User: The target is peroxiredoxin from Limnochorda pilosa: MDDAPKLSVVLLSPELSKLHAGALMASVAASSGMTVNVFASMGALGQFRRQVVEERRFVVDEVGRELLAKDVPLFHRMLADARDLGDLHVYGCAMAADLMGWRDEDFLDLVEDVIGVAAFFGKSEGAQVITI

The starting binder is a nanobody, numbered sequentially: QVQLVETGGGLVQPGGSLKLSCAASGSISSLDLMGWYRQAPGKQRELVATMLSGGITRSEDSVKGRFTISRDNAKNTVYLQMNSLKPEDTAVYYCNALAGLLYVQHYWGQGTQVTVSS

Structure prediction before any mutation:
């Protein structure tokens, strides 16, 4: 959608409950016709590694444990569906990846690219920005 | 669970009109959004129009002014009035409902074919 309102979601926390909330908001925004850019950095980026998701090595508080107990689709599934159905993109932070020695192939296919903050600012021009 | 049933597709000449209907049933009190997507051959499914729970609507720029989404709350039915149809509107049109309580759950209808051809 041309000239659609834009939302940028910055994910910093590795906590499953926060990732879930961010993915829910991003998915609803995309389904509402917004352009959504998700920027995963710091501990949150680590949770987008394929091995972490496959081995279910999530960081959980009380809410996160309940999410796992209910066996609902998690953040990575919600974001992948939103990407497929709407104008939603997930990017990883290059600084965080470099710091931790994480390579592009370590991340889910959901992570479209690993970019720097300046590139993310360019994508976020005119956007509402939320940080979780 | 939510079930969606679409009706109203068909073959129409360029410049013509169709009205699609989507009746929702089941656990419908949890729905945040209802809307219409379409998928042309060889393309990804794309959002056409959506109705937010506040009655605000959004639509793709290529259909603005031609397509109108509306709702009959008593019947739990969402409509897509399609006017001034063009060959590029040819697609399978899907009703979608979204519930975002515990997680994002999309519900889909079976799809209804819209063909705009001379």
């Amino acid at each position: 959608m041309d000239d659609a309102p834009k939302l940028s979601v910055v994910l910093l926390s590795p906590e499953l409950s926060k990732l879930h909330a961010g993915a829910l908001m991003a998915s609803v925004a995309a389904s509402s016709g917004m352009t959504v850019n998700v920027f995963a950095s710091m501990g949150a980026l680590g949770q987008f590694r394929r091995q972490v998701v496959e081995e279910r090595r999530f960081v959980v508080d009380e809410v996160g444990r309940e999410l796992l107990a209910k066996d609902v689709p998690l953040f990575h599934r919600m974001l992948a569906d939103a990407r497929d159905l709407g104008d939603l993109h997930v990017y990883g932070c290059a600084m965080a990846a470099d710091l931790m020695g994480w390579r592009d192939e370590d991340f889910l296919d959901l992570v479209e690219d690993v970019i720097g903050v300046a590139a993310f600012f360019g994508k976020s021009e005119g956007a509402q920005v939320i940080t979780i | 669970q939510v079930q969606l049933v679409e009706t109203g597709g068909g073959l129409v000449q360029p410049g013509g009109s169709l009205k699609l209907s989507c009746a929702a049933s089941g656990s419908i009190s949890s729905l945040d959004l209802m809307g219409w997507y379409r998928q042309a051959p060889g393309k990804q499914r794309e959002l056409v129009a959506t109705m937010l729970s506040g009655g605000i609507t959004r639509s793709e720029d290529s259909v603005k002014g031609r397509f109108t989404i509306s709702r009959d709350n008593a019947k739990n039915t969402v409509y897509l009035q399609m006017n001034s149809l063009k060959p590029e509107d040819t697609a399978v049109y899907y009703c979608n409902a979204l519930a975002g309580l515990l997680y994002v759950q999309h519900y889909w209808g079976q799809g209804t074919q819209v063909t705009v051809s001379s």

Expert: Every structure and outcome here is a computed prediction, and none is a measurement.

User: What do Leu33Asn and Leu101Phe do to the nanobody?

Expert: Predicted affinity decreases. Leu33 in CDR1 rests against target Ser31, and Leu101 in CDR3 grazes target Leu24. The mutant cannot be placed reliably, so its contacts are unknown, and neither mutation can be blamed alone. The starting design remains the parent, the best so far on which each step builds.

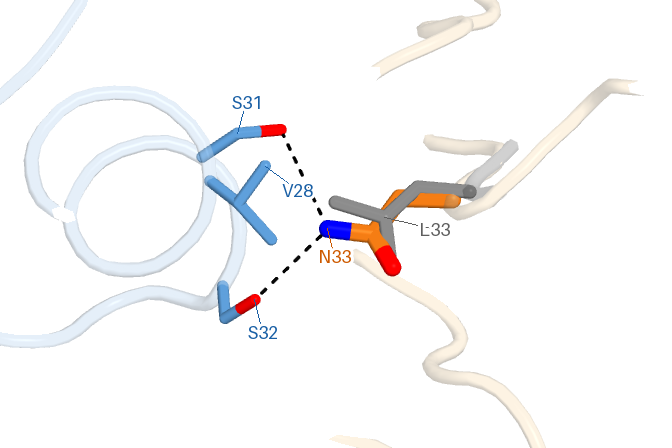
Leu33Asn near target Val28, Ser31 and Ser32, with the old side chain gray, the new one orange and target residues blue. The close-ups each come from a single predicted structure, whose polar contacts are dashed; the text goes by what most predictions agree on, which may be fewer bonds.

User: How about Leu33Met with Val104Tyr?

Expert: The modelled interaction gets much weaker, and the binding geometry becomes uncertain. In the parent, CDR3's Val104 nestles against target Leu24, Ser27 and Met78. Tyrosine may be too bulky there, though the change to Leu33, beside target Ser31, could also contribute.

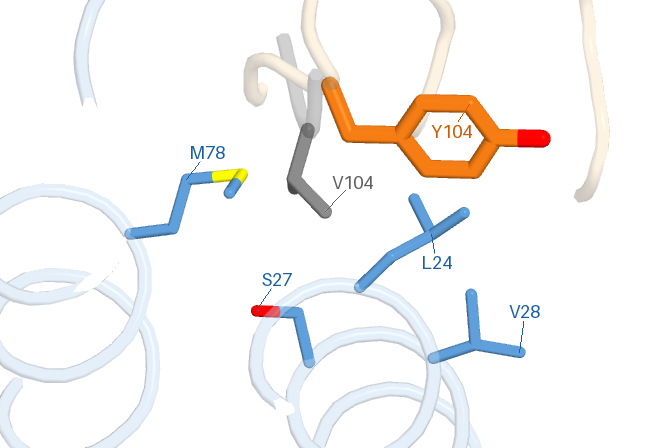
Val104Tyr with target Leu24, Ser27, Val28 and Met78.

User: What happens with Leu98Tyr in CDR3?

Expert: It is disfavored by the calculation. Leu98 only brushes target Val28 and Ser31, and tyrosine yields no dependable model of the complex. There may be too little room for a ring.

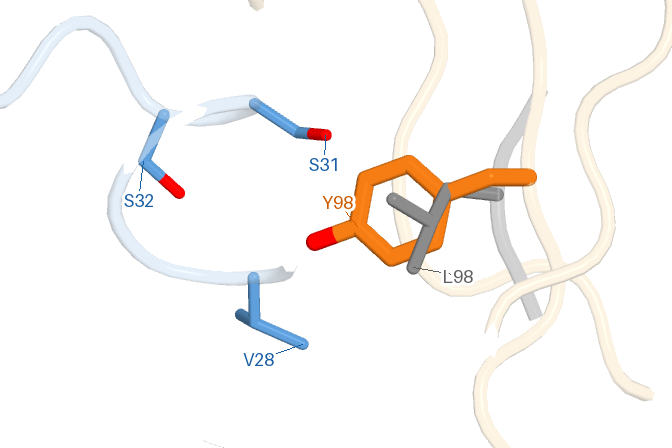
Leu98Tyr beside target Val28, Ser31 and Ser32.

User: And Leu31Phe in CDR1?

Expert: Predicted affinity increases, so this becomes the parent. Neither side chain makes lasting contact with the target, but the binder's Leu33 now also reaches target Ser32. The phenylalanine may act indirectly by adjusting the loop.

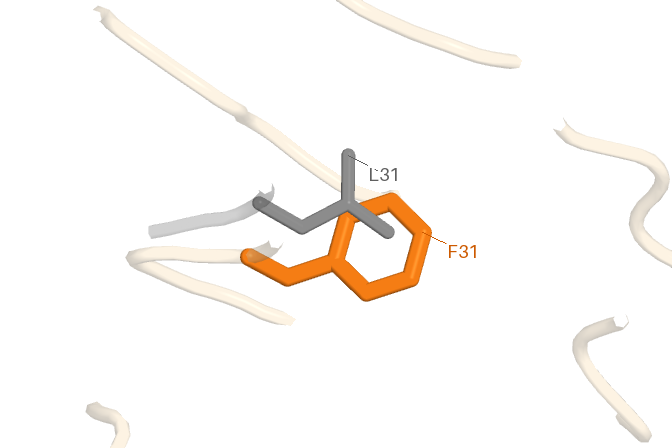
Leu31Phe, with no target residue close enough to draw.

User: What does Tyr103Glu do in CDR3?

Expert: It comes out behind in the prediction. Tyr103 lies against Val72 and Pro73 in a target loop, while glutamate keeps only Pro73. A charged side chain is probably a poorer cover for this nonpolar patch than a broad ring.

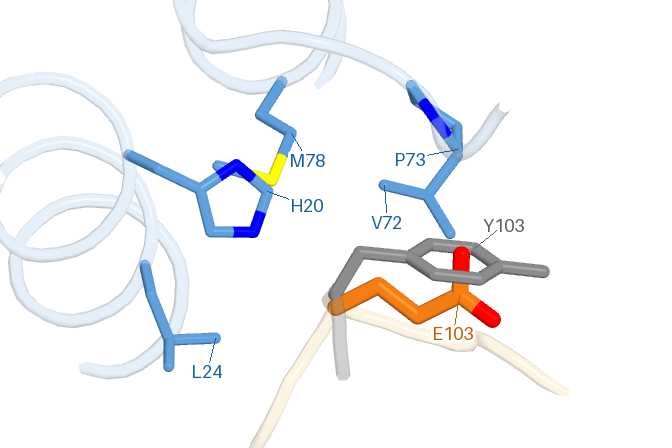
Tyr103Glu among target His20, Leu24, Val72, Pro73 and Met78.

User: What about Gly100Ala, in the same loop?

Expert: This is predicted to boost binding greatly, and it joins Phe31 in the parent. Glycine skims target Leu24, while alanine lightly touches both Leu24 and Val28. That is little extra contact for such a gain, so the methyl group may also help by restricting the loop's flexibility.

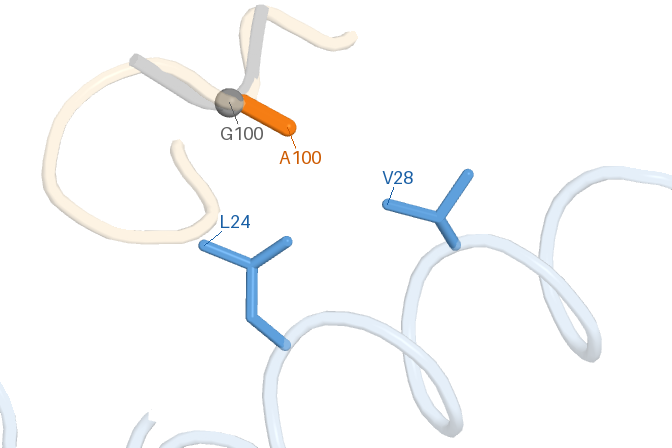
Gly100Ala next to target Leu24 and Val28.

User: And Ile56Val in CDR2?

Expert: Predicted affinity is essentially unchanged. Neither residue engages the target consistently, which may be why trimming one carbon matters little. The parent keeps Ile56.

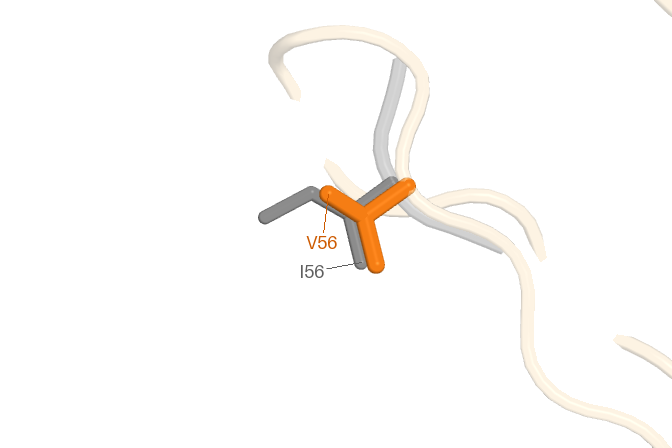
Ile56Val, with no target residue near enough to show.

User: How does Tyr103Leu fare?

Expert: The modelled interaction gets far weaker. Leucine still meets target Val72 and Pro73, and the binder's His106 even gains a hydrogen bond to target Ser31, so the contacts don't explain the drop. Tyrosine's flat shape may matter more than nonpolar character alone.

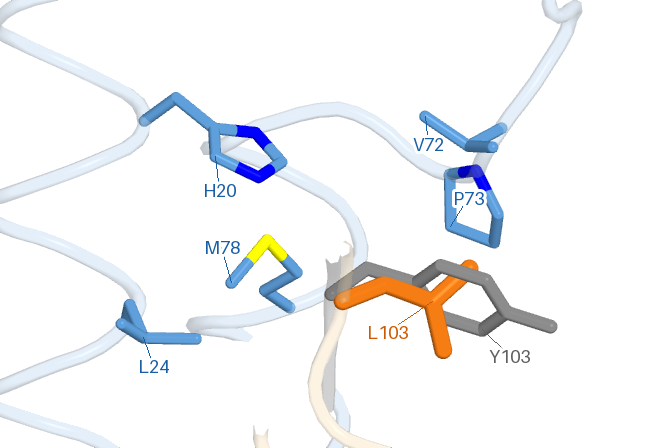
Tyr103Leu with target His20, Leu24, Val72, Pro73 and Met78.

User: What follows from Leu98Ser?

Expert: The calculation strongly disfavors it. Leucine's light contact with target Val28 and Ser31 gives way to a complex with no trustworthy arrangement. Since both small, polar serine and bulky tyrosine fall behind, the position may need a medium-sized nonpolar residue, perhaps to support CDR3.

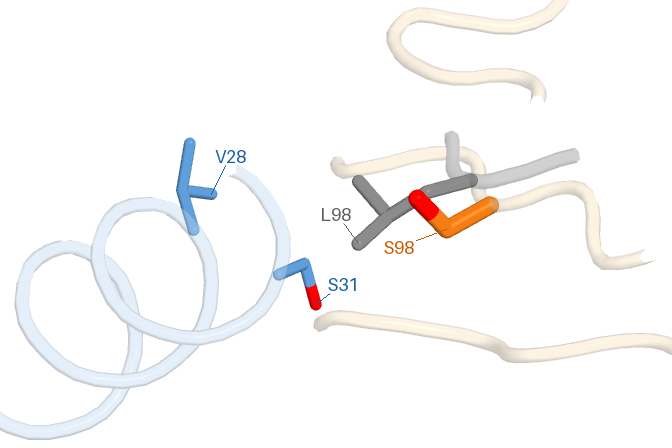
Leu98Ser near target Val28 and Ser31.

User: What about Leu52Gly and Arg58Gly together in CDR2?

Expert: The prediction is about level, so the parent stays. Leu52 loses its faint contact with target Ser32. Arg58 lies against target Pro5 and Gly33 and hydrogen-bonds to the Ser32 backbone, whereas Gly58 merely grazes Ser32. The contacts don't explain why these losses cost so little.

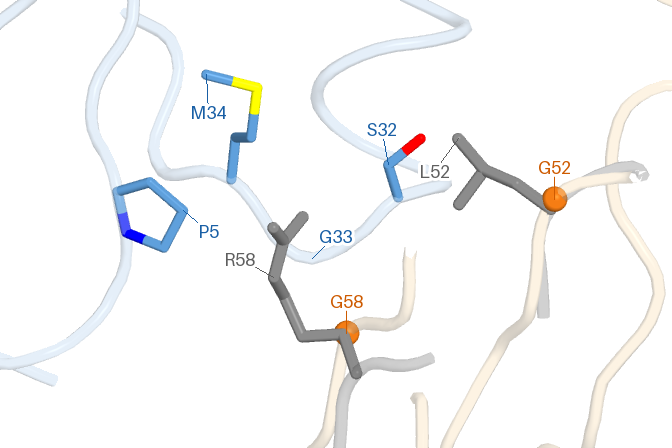
Arg58Gly and Leu52Gly with target Pro5, Ser32, Gly33 and Met34.

User: And Leu102Ile with Tyr103Lys in CDR3?

Expert: Predicted affinity decreases sharply. Ile102 keeps leucine's backbone hydrogen bond to target His20 and its contact with Val72, but loses Lys70. Lys103 still reaches target Val72 and Pro73. Losing the ring again fits the earlier results at 103, though the two mutations' effects can't be separated.

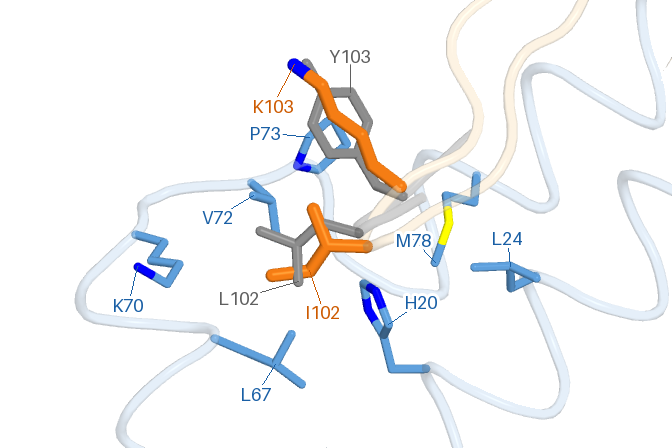
Leu102Ile and Tyr103Lys amid target His20, Leu24, Leu67, Lys70, Val72, Pro73 and Met78.

User: What do Met34Ile in CDR1 and Ala99Arg in CDR3 do?

Expert: The pair comes out ahead in the prediction, and both enter the parent. Neither position holds a steady contact with the target before or after. An effect on loop shape or overall charge is possible, but the contacts offer no explanation, and neither mutation can take the credit alone.

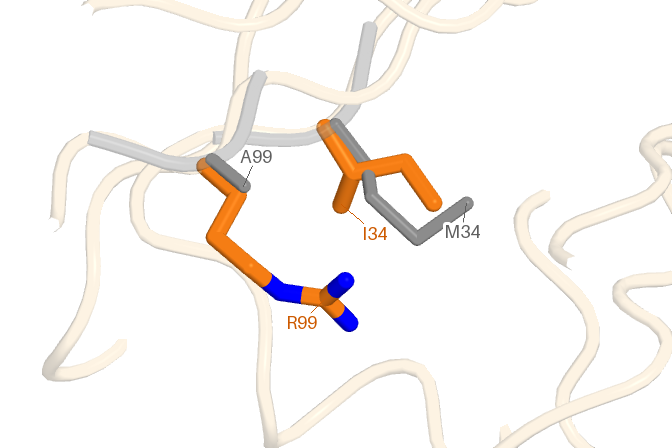
The binder's Met34Ile and Ala99Arg, with no target residue close enough to draw.

User: How about Arg58Trp with Ser59Trp in CDR2?

Expert: They are predicted to diminish binding. In this parent, Arg58 touches target Pro5 and Gly33 and hydrogen-bonds to both the backbone and side chain of Ser32. Trp58 keeps none of this, position 59 stays off the target, and the binder's Leu52 loses Ser32. Two large rings may disturb the loop's fit.

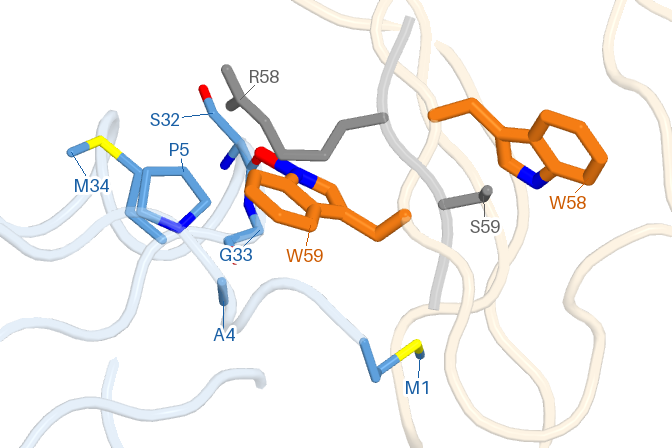
Arg58Trp and Ser59Trp near target Met1, Ala4, Pro5, Ser32, Gly33 and Met34.

User: And Arg58Asn on its own?

Expert: The modelled interaction gets weaker. The shorter asparagine keeps the hydrogen bond to the backbone of target Ser32, but loses the other bond and the contacts with Pro5 and Gly33. The binder's Leu52 also slips off Ser32. Arginine's reach may help, but the level result with two glycines shows that lost contacts can't be the whole explanation.

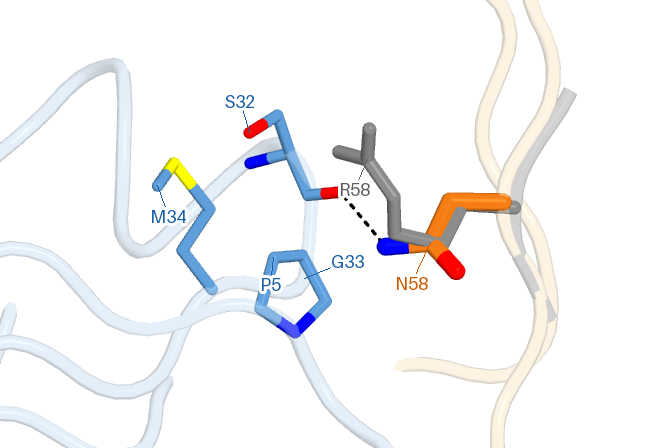
Arg58Asn with target Pro5, Ser32, Gly33 and Met34.

User: What happens with Thr50Tyr in CDR2 and Ala100Val in CDR3?

Expert: They come out far behind in the prediction. Tyr50 keeps threonine's contact with target Ser32 and adds a hydrogen bond to its backbone, while Val100, like alanine, sits against target Leu24. However, the binder's Leu52 loses Ser32 and Arg58 loses target Pro5. Extra bulk at either position may shift the fit.

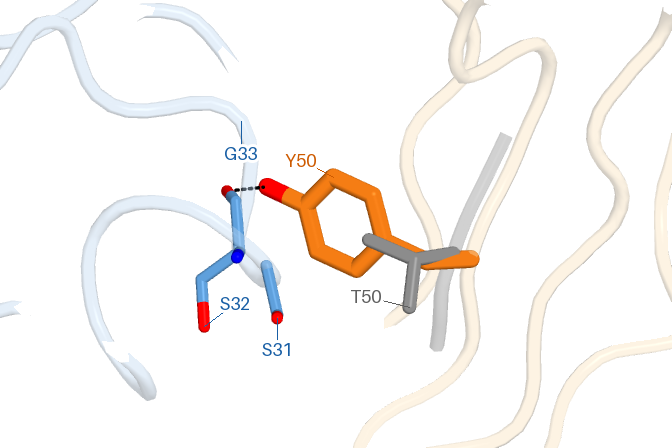
Thr50Tyr beside target Ser31, Ser32 and Gly33.

User: And Leu98Val?

Expert: Predicted affinity holds about steady, and the parent keeps leucine. Valine still brushes target Ser31 but no longer Val28. Given the tyrosine and serine results, a modest aliphatic side chain seems to matter more here than that particular contact.

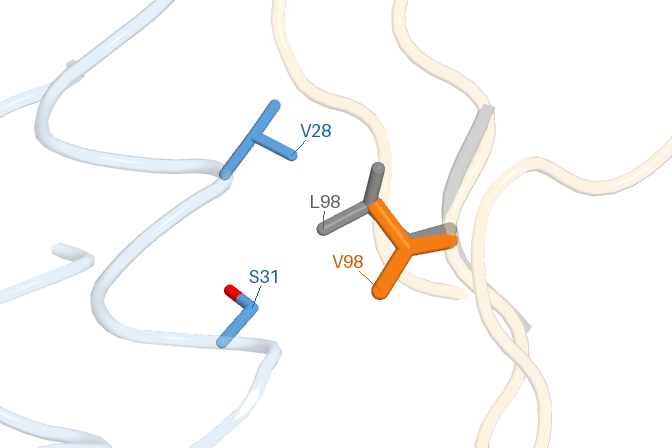
Leu98Val next to target Val28 and Ser31.

User: Which design is best overall?

Expert: The one carrying Leu31Phe, Met34Ile, Ala99Arg and Gly100Ala. Its interface is modelled with confidence, and its predicted affinity is far above that of the starting design.

Its sequence is: QVQLVETGGGLVQPGGSLKLSCAASGSISSFDLIGWYRQAPGKQRELVATMLSGGITRSEDSVKGRFTISRDNAKNTVYLQMNSLKPEDTAVYYCNALRALLYVQHYWGQGTQVTVSS

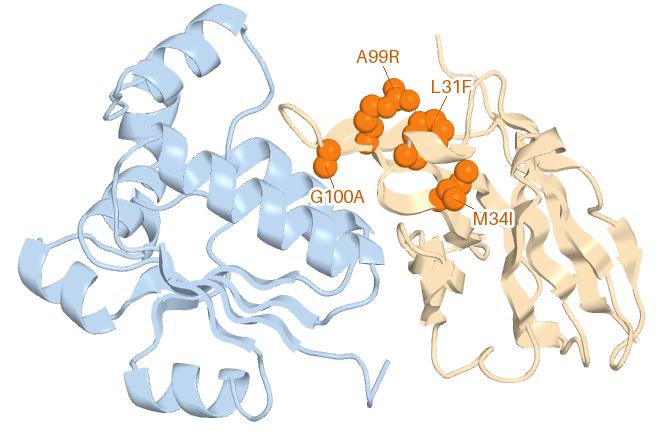
The final complex, with the target pale blue, the binder pale orange and side chains that differ from the start as orange spheres.

User: What does this target want from a binder?

Expert: The predictions favor a largely nonpolar CDR3 fitted against the target's helices and adjacent loop. Ala100 meets target Leu24, and Val104 meets Leu24, Ser27 and Met78. Leu102 touches target Lys70 and Val72 while its backbone hydrogen-bonds to His20, and the ring of Tyr103 covers Val72 and Pro73. His106 and the framework's Tyr37 and Trp108 gather around target Leu85, though no step tests them.

The binder's Leu33, Thr50, Leu52 and Arg58 converge on target Ser32. Arginine is favored over asparagine at 58, yet it can be dropped together with Leu52 at little predicted cost. Away from the interface, the calculation favors Phe31 and the pair Ile34 and Arg99.

It prefers alanine to glycine at 100, and leucine or valine to serine or tyrosine at 98. It argues against replacing Tyr103 and, less certainly because those mutations come in pairs, against changing Leu33 or adding bulk at 50, 58, 59 and 104, or beyond alanine at 100.